# Nanobody mutations against UPF0235 protein LCC11_36_59

The target, UPF0235 protein LCC11_36_59 from Verrucomicrobiota: MAELNVRVIPNASRDEIVGWHAGALKIKTAVAPESGKANKAICALLAKHLGLPKRAVSVLRGQTNSQKCLLVEGLSEAELRERLGG

The starting nanobody, numbered sequentially like the target: QVQLAESGGGLVQAGGSLRLSCAASGRTFSLNYMGWFRQAPGKERDFVAGIVLGVGSTYYADSVKGRFTITRDNYKNTLYLQMDSLKPEDTAVYYCKGSSIDPDTLKKTDVWGQGTLVTVSS

Folding the sequences together gives this model.
């Protein structure tokens, strides 16, 4: 399992993994910044991108913060970097 | 139980092209991810390219970006690696990898093919 720092940009036109910036993965979401819905959308987007079951990605810290730490189960840190470019 | 069999390796001159194939058989519907890795003599097995099954996202090692293309034929259950502009440093045994992850336990299981040798001469 691996930890992943992200910065969430809410109220975007669509959900999108933008890329790395300052050690965090920037992710846009069309979902409003309500804590439960935006977090679920971001985790689902990442799980789909990584080829993982939905439950493999969860918020570890920062549930109500635009800068979050996610937990990714089922991949090593090296495998995560292979699939995210960082 | 998934079985992988690579083919298409051989000797090629620098600047040339090869296409590798990896035929998957057995319980292939359980796979979430497939990829190519390579191992030069005395080196660790290195990532080359990968593809997420379903959504189809692809990934490449920096050393092969722009030269190699990973594709999959779902009807034939076959993974391909098109290798263009080959260099002597691409010489290695190339391995196909398949991965599945249990949606309940999140346990990842990897399966590997036997490997196919690619030799690039100058």
């Amino acid at each position: 399992m691996a930890e992943l720092n992200v910065r969430v940009i809410p109220n975007a036109s669509r959900d999108e993994i933008v890329g790395w910036h300052a050690g965090a993965l920037k992710i846009k979401t069309a979902v409003a910044p309500e804590s439960g819905k935006a977090n679920k959308a971001i985790c689902a987007l990442l799980a789909k991108h990584l080829g993982l079951p939905k439950r493999a990605v969860s918020v570890l810290r920062g549930q109500t913060n635009s800068q979050k730490c996610l937990l990714v189960e089922g991949l090593s840190e090296a495998e995560l970097r292979e699939r995210l470019g960082g | 139980q998934v079985q992988l069999a690579e083919s298409g390796g051989g000797l090629v001159q620098a600047g040339g092209s090869l296409r590798l194939s990896c035929a998957a058989s057995g319980r292939t519907f359980s796979l979430n991810y497939m990829g190519w890795f390579r191992q030069a003599p005395g080196k660790e097995r290195d990532f080359v390219a990968g593809i997420v099954l379903g959504v189809g996202s692809t990934y490449y090692a920096d050393s092969v970006k722009g030269r190699f293309t990973i594709t999959r034929d779902n009807y034939k259950n076959t993974l391909y690696l098109q290798m263009d502009s080959l260099k002597p440093e691409d010489t290695a045994v190339y391995y196909c990898k398949g991965s599945s992850i249990d949606p309940d336990t999140l346990k990842k299981t990897d399966v590997w093919g036997q490997g196919t040798l690619v030799t690039v001469s100058s």

However plausible they look, the structures and binding effects described here are computed rather than measured.

## Tyrosine 59 to arginine

Mutating tyrosine 59 to arginine in CDR2 shifts predicted binding strongly in the binder's favor. Tyr59 hydrogen-bonds to the backbone of target His49 and lies against His49 and Arg83. Arginine instead hydrogen-bonds to the backbone of target Arg81 and Glu82 and extends along Glu82 through Gly85. Its long, positive side chain probably suits the backbone carbonyls near this helix end. The mutant becomes the parent sequence.

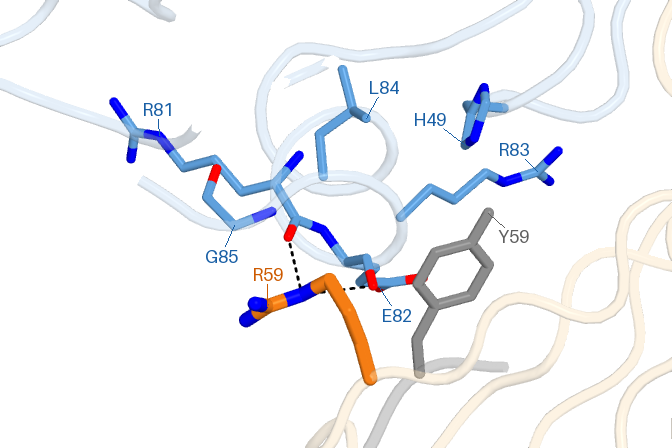
Tyrosine 59 (gray) to arginine (orange), with target His49 and Arg81 through Gly85 in blue. Only one of the repeated predictions is pictured each time, with dashes for its possible hydrogen bonds; the text follows the consensus of the predictions, so the two can differ.

## Lysine 108 to leucine

Changing lysine 108 to leucine in CDR3 renders the binder no more or less sticky in the model. Leucine keeps contact with target Leu75 and Glu79 but forfeits the salt bridge to Glu79, and binder Lys97 loses its own. New hydrogen bonds from binder Asn32 and Tyr33 may compensate. Lysine stays.

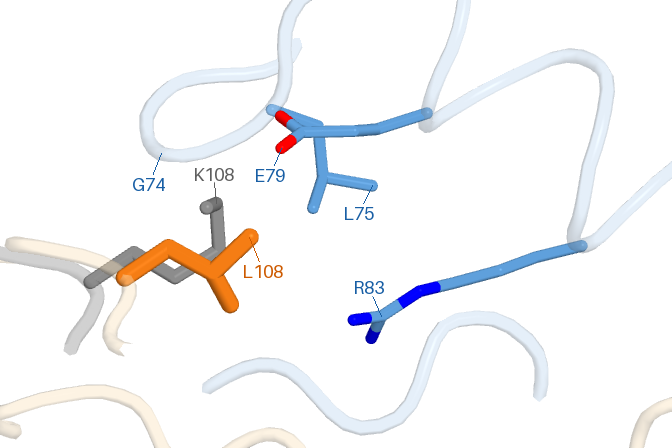
Lysine 108 to leucine, near target Leu75 and Glu79.

## Leucine 106 to serine

Consider leucine 106 to serine, also in CDR3. It is predicted to hurt binding badly. Leucine spans target Pro53, Arg55, Ala56 and Glu73, whereas serine reaches only Glu73. A small polar group presumably leaves this patch uncovered, and the mutation is dropped.

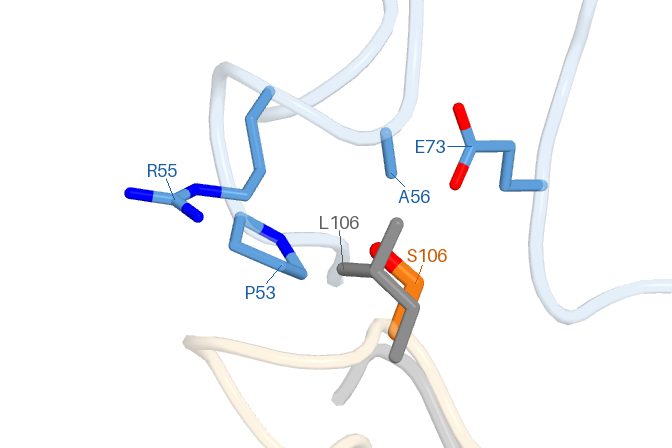
Leucine 106 to serine, with target Pro53, Arg55, Ala56 and Glu73.

## Valine 52 to isoleucine

Valine 52 to isoleucine, placed in the parent's CDR2, leaves predicted binding about where it was. Both side chains rest against target His49 and Leu50. The longer isoleucine also reaches Arg83, but that contact brings no clear benefit, so valine remains.

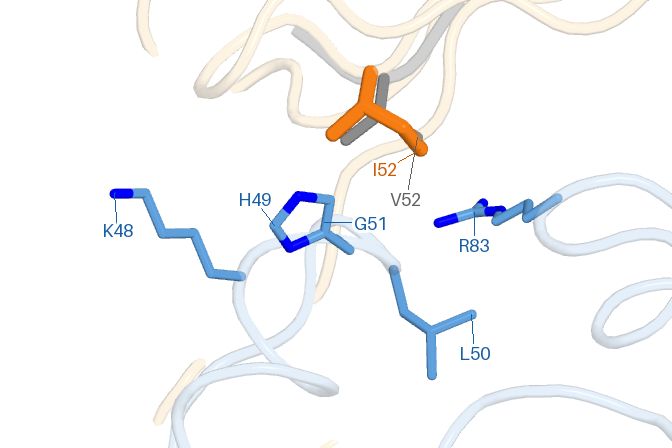
Valine 52 to isoleucine, with target His49, Leu50 and Arg83.

## Tyrosine 33 to tryptophan and valine 55 to arginine

Together, tyrosine 33 to tryptophan in CDR1 and valine 55 to arginine in CDR2 make the modelled binder less sticky. Either aromatic ring lies against target Arg83. Arginine keeps valine's contacts with target Lys48 and His49 but brings a positive charge close to the lysine. Repulsion is plausible, although the tryptophan could also be responsible. Neither mutation is kept.

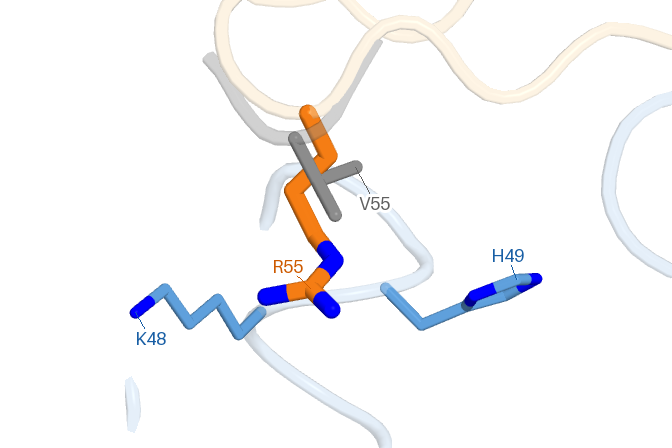
Valine 55 to arginine, beside target Lys48 and His49.

## Aspartate 110 to glutamate

Take aspartate 110 to glutamate in CDR3. It hurts predicted binding. Both acids sit near the like charge of target Glu79. Binder Lys108 loses contact with target Leu75, while binder Tyr33 and Ser99 gain hydrogen bonds. These mixed changes do not clearly explain the decline, and aspartate stays.

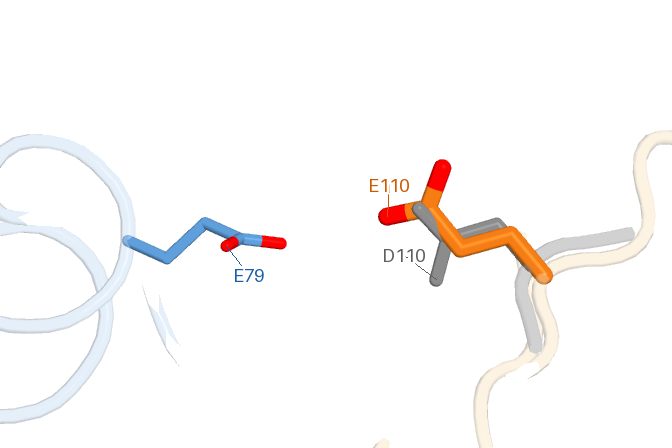
Aspartate 110 to glutamate, near target Glu79.

## Aspartate 104 to glycine

Introducing aspartate 104 to glycine into CDR3 leaves computed binding essentially unchanged. This position hydrogen-bonds to target Arg55 through its own backbone, which glycine does equally well. The acidic side chain seems dispensable, but the parent sequence stands.

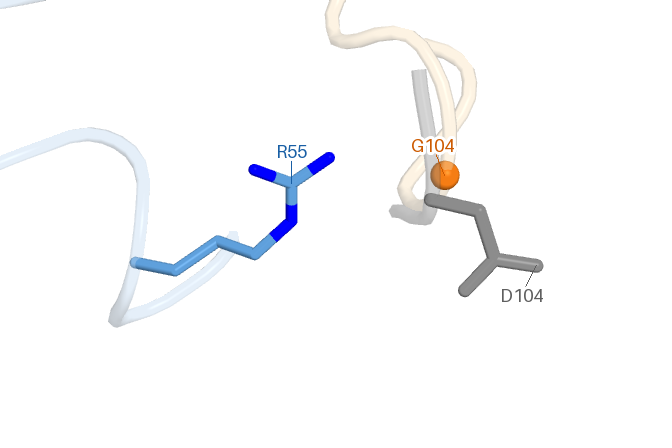
Aspartate 104 to glycine, beside target Arg55.

## Serine 57 to isoleucine and leucine 106 to proline

With serine 57 to isoleucine in CDR2 and leucine 106 to proline, the binder is predicted to be far less sticky. Isoleucine turns a glancing contact with target His49 into a close one, while binder Val55 loses that histidine. Proline retains target Arg55, Ala56 and Glu73 but misses Pro53, and its ring may constrain the loop. The blame cannot be divided, and both are discarded.

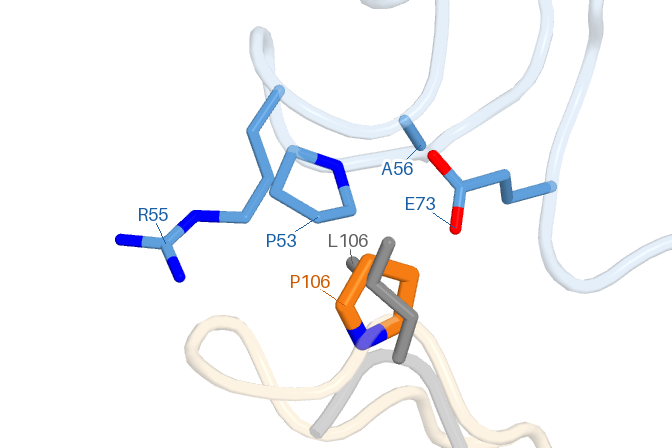
Leucine 106 to proline, with target Pro53, Arg55, Ala56 and Glu73.

## Aspartate 104 to asparagine and threonine 105 to serine

Now consider aspartate 104 to asparagine with threonine 105 to serine. The pair makes no real difference to predicted binding. The backbone hydrogen bond from position 104 to target Arg55 survives, and serine, like threonine, only grazes that arginine. These CDR3 side chains appear to contribute little, and neither mutation is adopted.

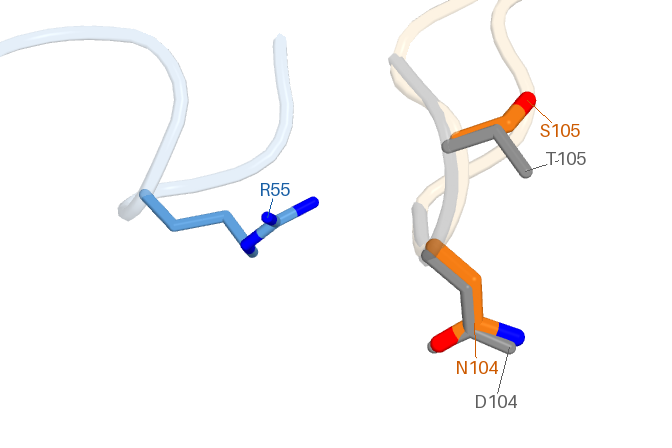
Aspartate 104 to asparagine and threonine 105 to serine, near target Arg55.

## Leucine 106 to glutamine

Leucine 106 to glutamine shifts the parent's predicted binding sharply for the worse. Glutamine reaches target Arg55, Ala56 and Glu73 but not Pro53, and binder Pro103 loses its backbone hydrogen bond to Arg55. Similar size is apparently insufficient, since a polar amide is a poor substitute for a branched hydrocarbon here. Leucine stays.

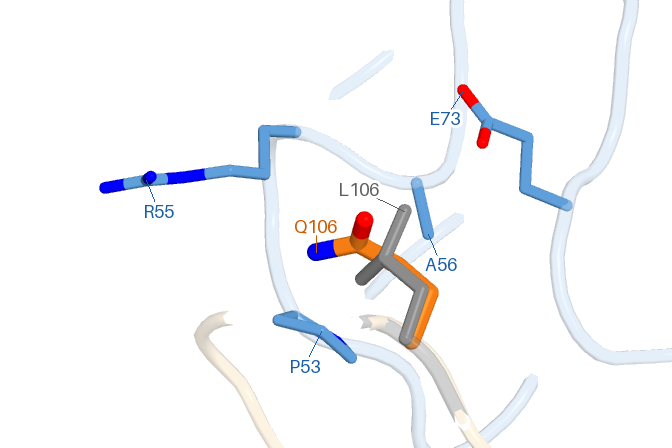
Leucine 106 to glutamine, with target Pro53, Arg55, Ala56 and Glu73.

## Valine 52 to leucine and lysine 108 to asparagine

Combining valine 52 to leucine with lysine 108 to asparagine renders the modelled binder stickier. Leucine keeps target His49 and Leu50 and adds Arg83. Asparagine stays against target Leu75 and replaces the salt bridge to Glu79 with a hydrogen bond. Binder Asn32 and Tyr33 gain hydrogen bonds to the target's Gly51 backbone and Glu82, respectively, while binder Lys97 loses its bridge to Glu79.

Similar contacts arose in earlier mutants without benefit, so they do not fully explain the gain, and neither mutation can take sole credit. Both enter the parent sequence.

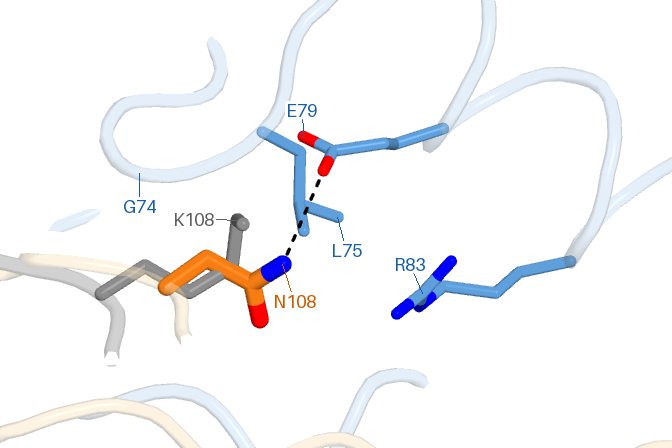
Lysine 108 to asparagine, near target Leu75 and Glu79.

## Serine 57 to leucine and aspartate 110 to serine

Next come serine 57 to leucine and aspartate 110 to serine. They greatly weaken predicted binding. Leucine settles against target His49, and serine removes a negative charge beside target Glu79, both seemingly useful changes. However, binder Val55 loses His49, and binder Leu52 loses target Arg83. Bulk at position 57 may displace its neighbors, though the serine could also be at fault. Both are dropped.

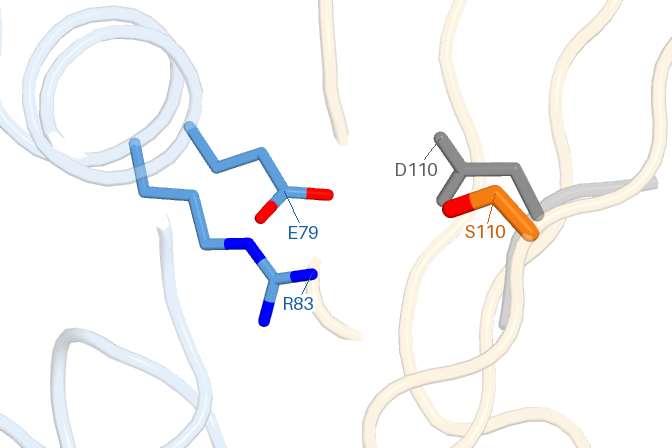
Aspartate 110 to serine, with target Glu79 and Arg83.

## Serine 57 to tryptophan and leucine 106 to glutamine

Serine 57 to tryptophan and leucine 106 to glutamine, placed in the parent together, shift predicted binding unfavorably. Tryptophan merely brushes target Ile17 instead of His49. Glutamine this time holds only target Pro53, giving up Arg55, Ala56 and Glu73. Its poor showing alone in the earlier parent makes it the likelier cause. Neither is retained.

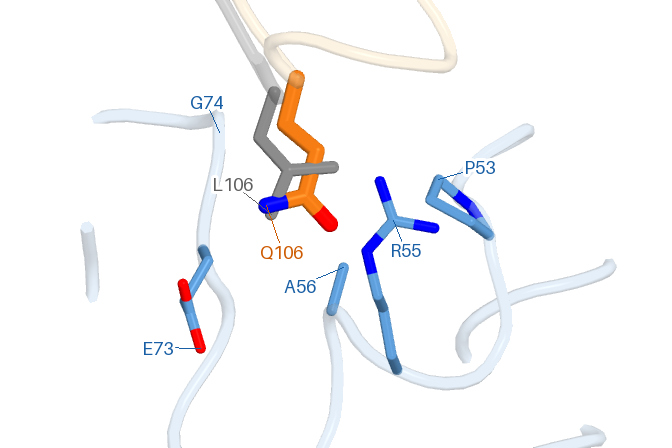
Leucine 106 to glutamine, with target Pro53, Arg55, Ala56, Glu73 and Gly74.

## Leucine 52 to glycine

Mutating the binder's leucine 52 to glycine makes it less sticky in the model. The contacts with target His49, Leu50 and Arg83 vanish with the side chain. Binder Arg59 and Ser99 also lose hydrogen bonds to the target's Arg81 backbone and Arg83, respectively. Leucine probably both fills space and steadies the surrounding interface, and it stays.

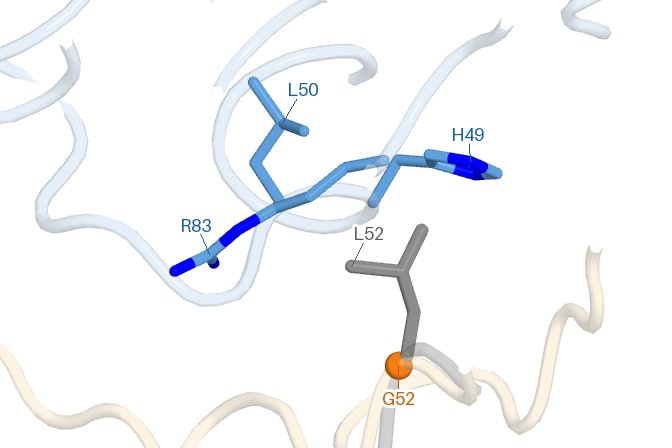
Leucine 52 to glycine, with target His49, Leu50 and Arg83.

## Serine 99 to glutamate

Consider serine 99 to glutamate in CDR3. It is expected to hurt binding severely. Serine's hydrogen bond to target Arg83 becomes a salt bridge, but the new acid also approaches target Glu79. Binder Tyr33 and framework Phe37 lose their packing against target Glu82. Repulsion and extra bulk likely outweigh the bridge, so serine remains.

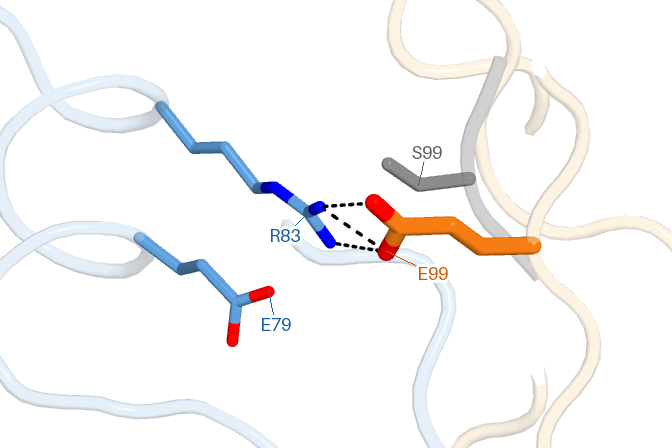
Serine 99 to glutamate, with target Glu79 and Arg83.

## Proline 103 to alanine

Proline 103 to alanine, in the parent's CDR3, leaves predicted binding where it was. The backbone hydrogen bond to target Arg55 persists, suggesting that the loop does not need proline's ring to present it. The parent is unchanged.

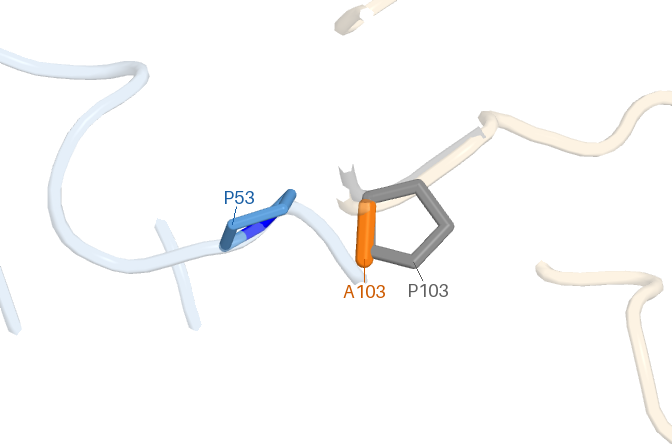
Proline 103 to alanine, near target Pro53.

## Proline 103 to leucine

With proline 103 to leucine, the modelled binder is about as sticky as before. Leucine preserves the backbone bond to target Arg55 and adds contact with target Pro53. That extra hydrophobic contact seems to be worth little, and proline stays.

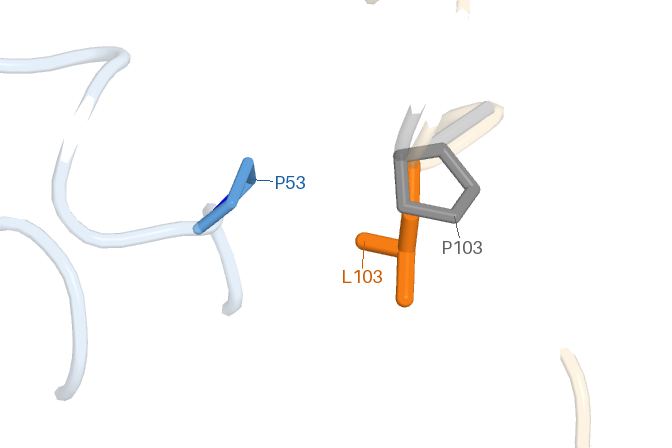
Proline 103 to leucine, near target Pro53.

## Leucine 52 to methionine and serine 99 to arginine

Take leucine 52 to methionine with serine 99 to arginine. Predicted binding suffers greatly, and the model finds no reliable placement for the binder. In the parent, both positions meet target Arg83, and binder Leu52 also touches target His49 and Leu50. A new arginine might crowd and repel Arg83, but this is conjecture without a trustworthy structure. Both are discarded.

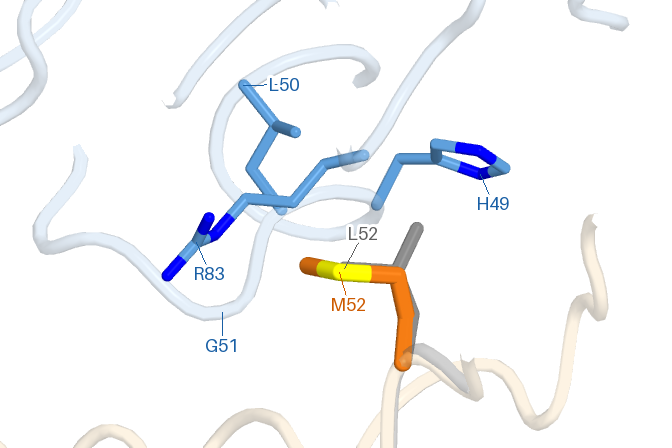
Leucine 52 to methionine, overlaid on the parent's pose, with target His49, Leu50, Gly51 and Arg83.

## Tyrosine 33 to glutamate and leucine 52 to alanine

Tyrosine 33 to glutamate and leucine 52 to alanine together shift predicted binding steeply downward, again leaving the docking uncertain. The parent's Tyr33 hydrogen-bonds to target Glu82 and lies against Glu82 and Arg83. Glutamate would put a like charge near Glu82, while alanine would probably fall short of target His49 and Leu50. Either could matter, and neither is kept.

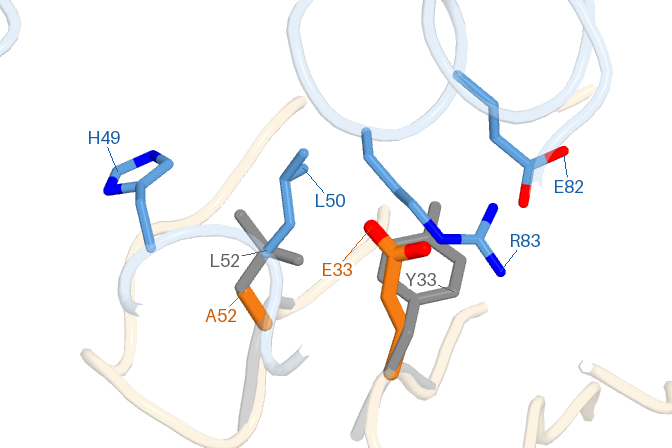
Leucine 52 to alanine and tyrosine 33 to glutamate, overlaid on the parent's pose, with target His49, Leu50, Glu82 and Arg83.

## The resulting nanobody

The best design carries tyrosine 59 to arginine, valine 52 to leucine and lysine 108 to asparagine. It is predicted to bind far better than the starting nanobody, with a confidently modelled interface.

Its sequence is: QVQLAESGGGLVQAGGSLRLSCAASGRTFSLNYMGWFRQAPGKERDFVAGILLGVGSTRYADSVKGRFTITRDNYKNTLYLQMDSLKPEDTAVYYCKGSSIDPDTLKNTDVWGQGTLVTVSS

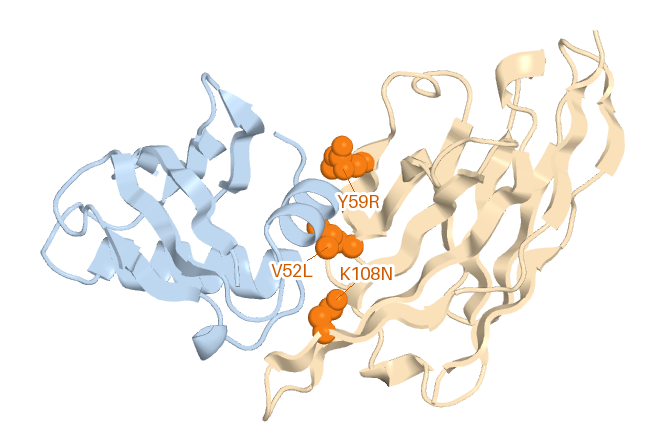
The final complex, with the target pale blue, the binder pale orange and the mutated side chains as orange spheres.

## What the target wants from a binder

The predictions favor arginine at binder position 59, bonding to the backbone of target Arg81 and Glu82, and leucine at 106, covering target Pro53, Arg55, Ala56 and Glu73. They also favor an aliphatic side chain at 52 against target His49 and Leu50, best as leucine paired with asparagine at 108. The small, neutral Ser99 suits the mixed charges of target Glu79 and Arg83, and Tyr33 is worth preserving beside target Glu82. Binder positions 103 and 104 work through their backbones and tolerate the substitutions tried.

The predictions argue against polar residues at binder position 106, glycine at 52, and glutamate at 99 or 110. Bulk at 57, arginine at 55 or 99, and replacements for Tyr33 are also suspect, though each is tested only alongside another mutation. An added contact or salt bridge is no guarantee of better predicted binding, especially when neighboring contacts are lost.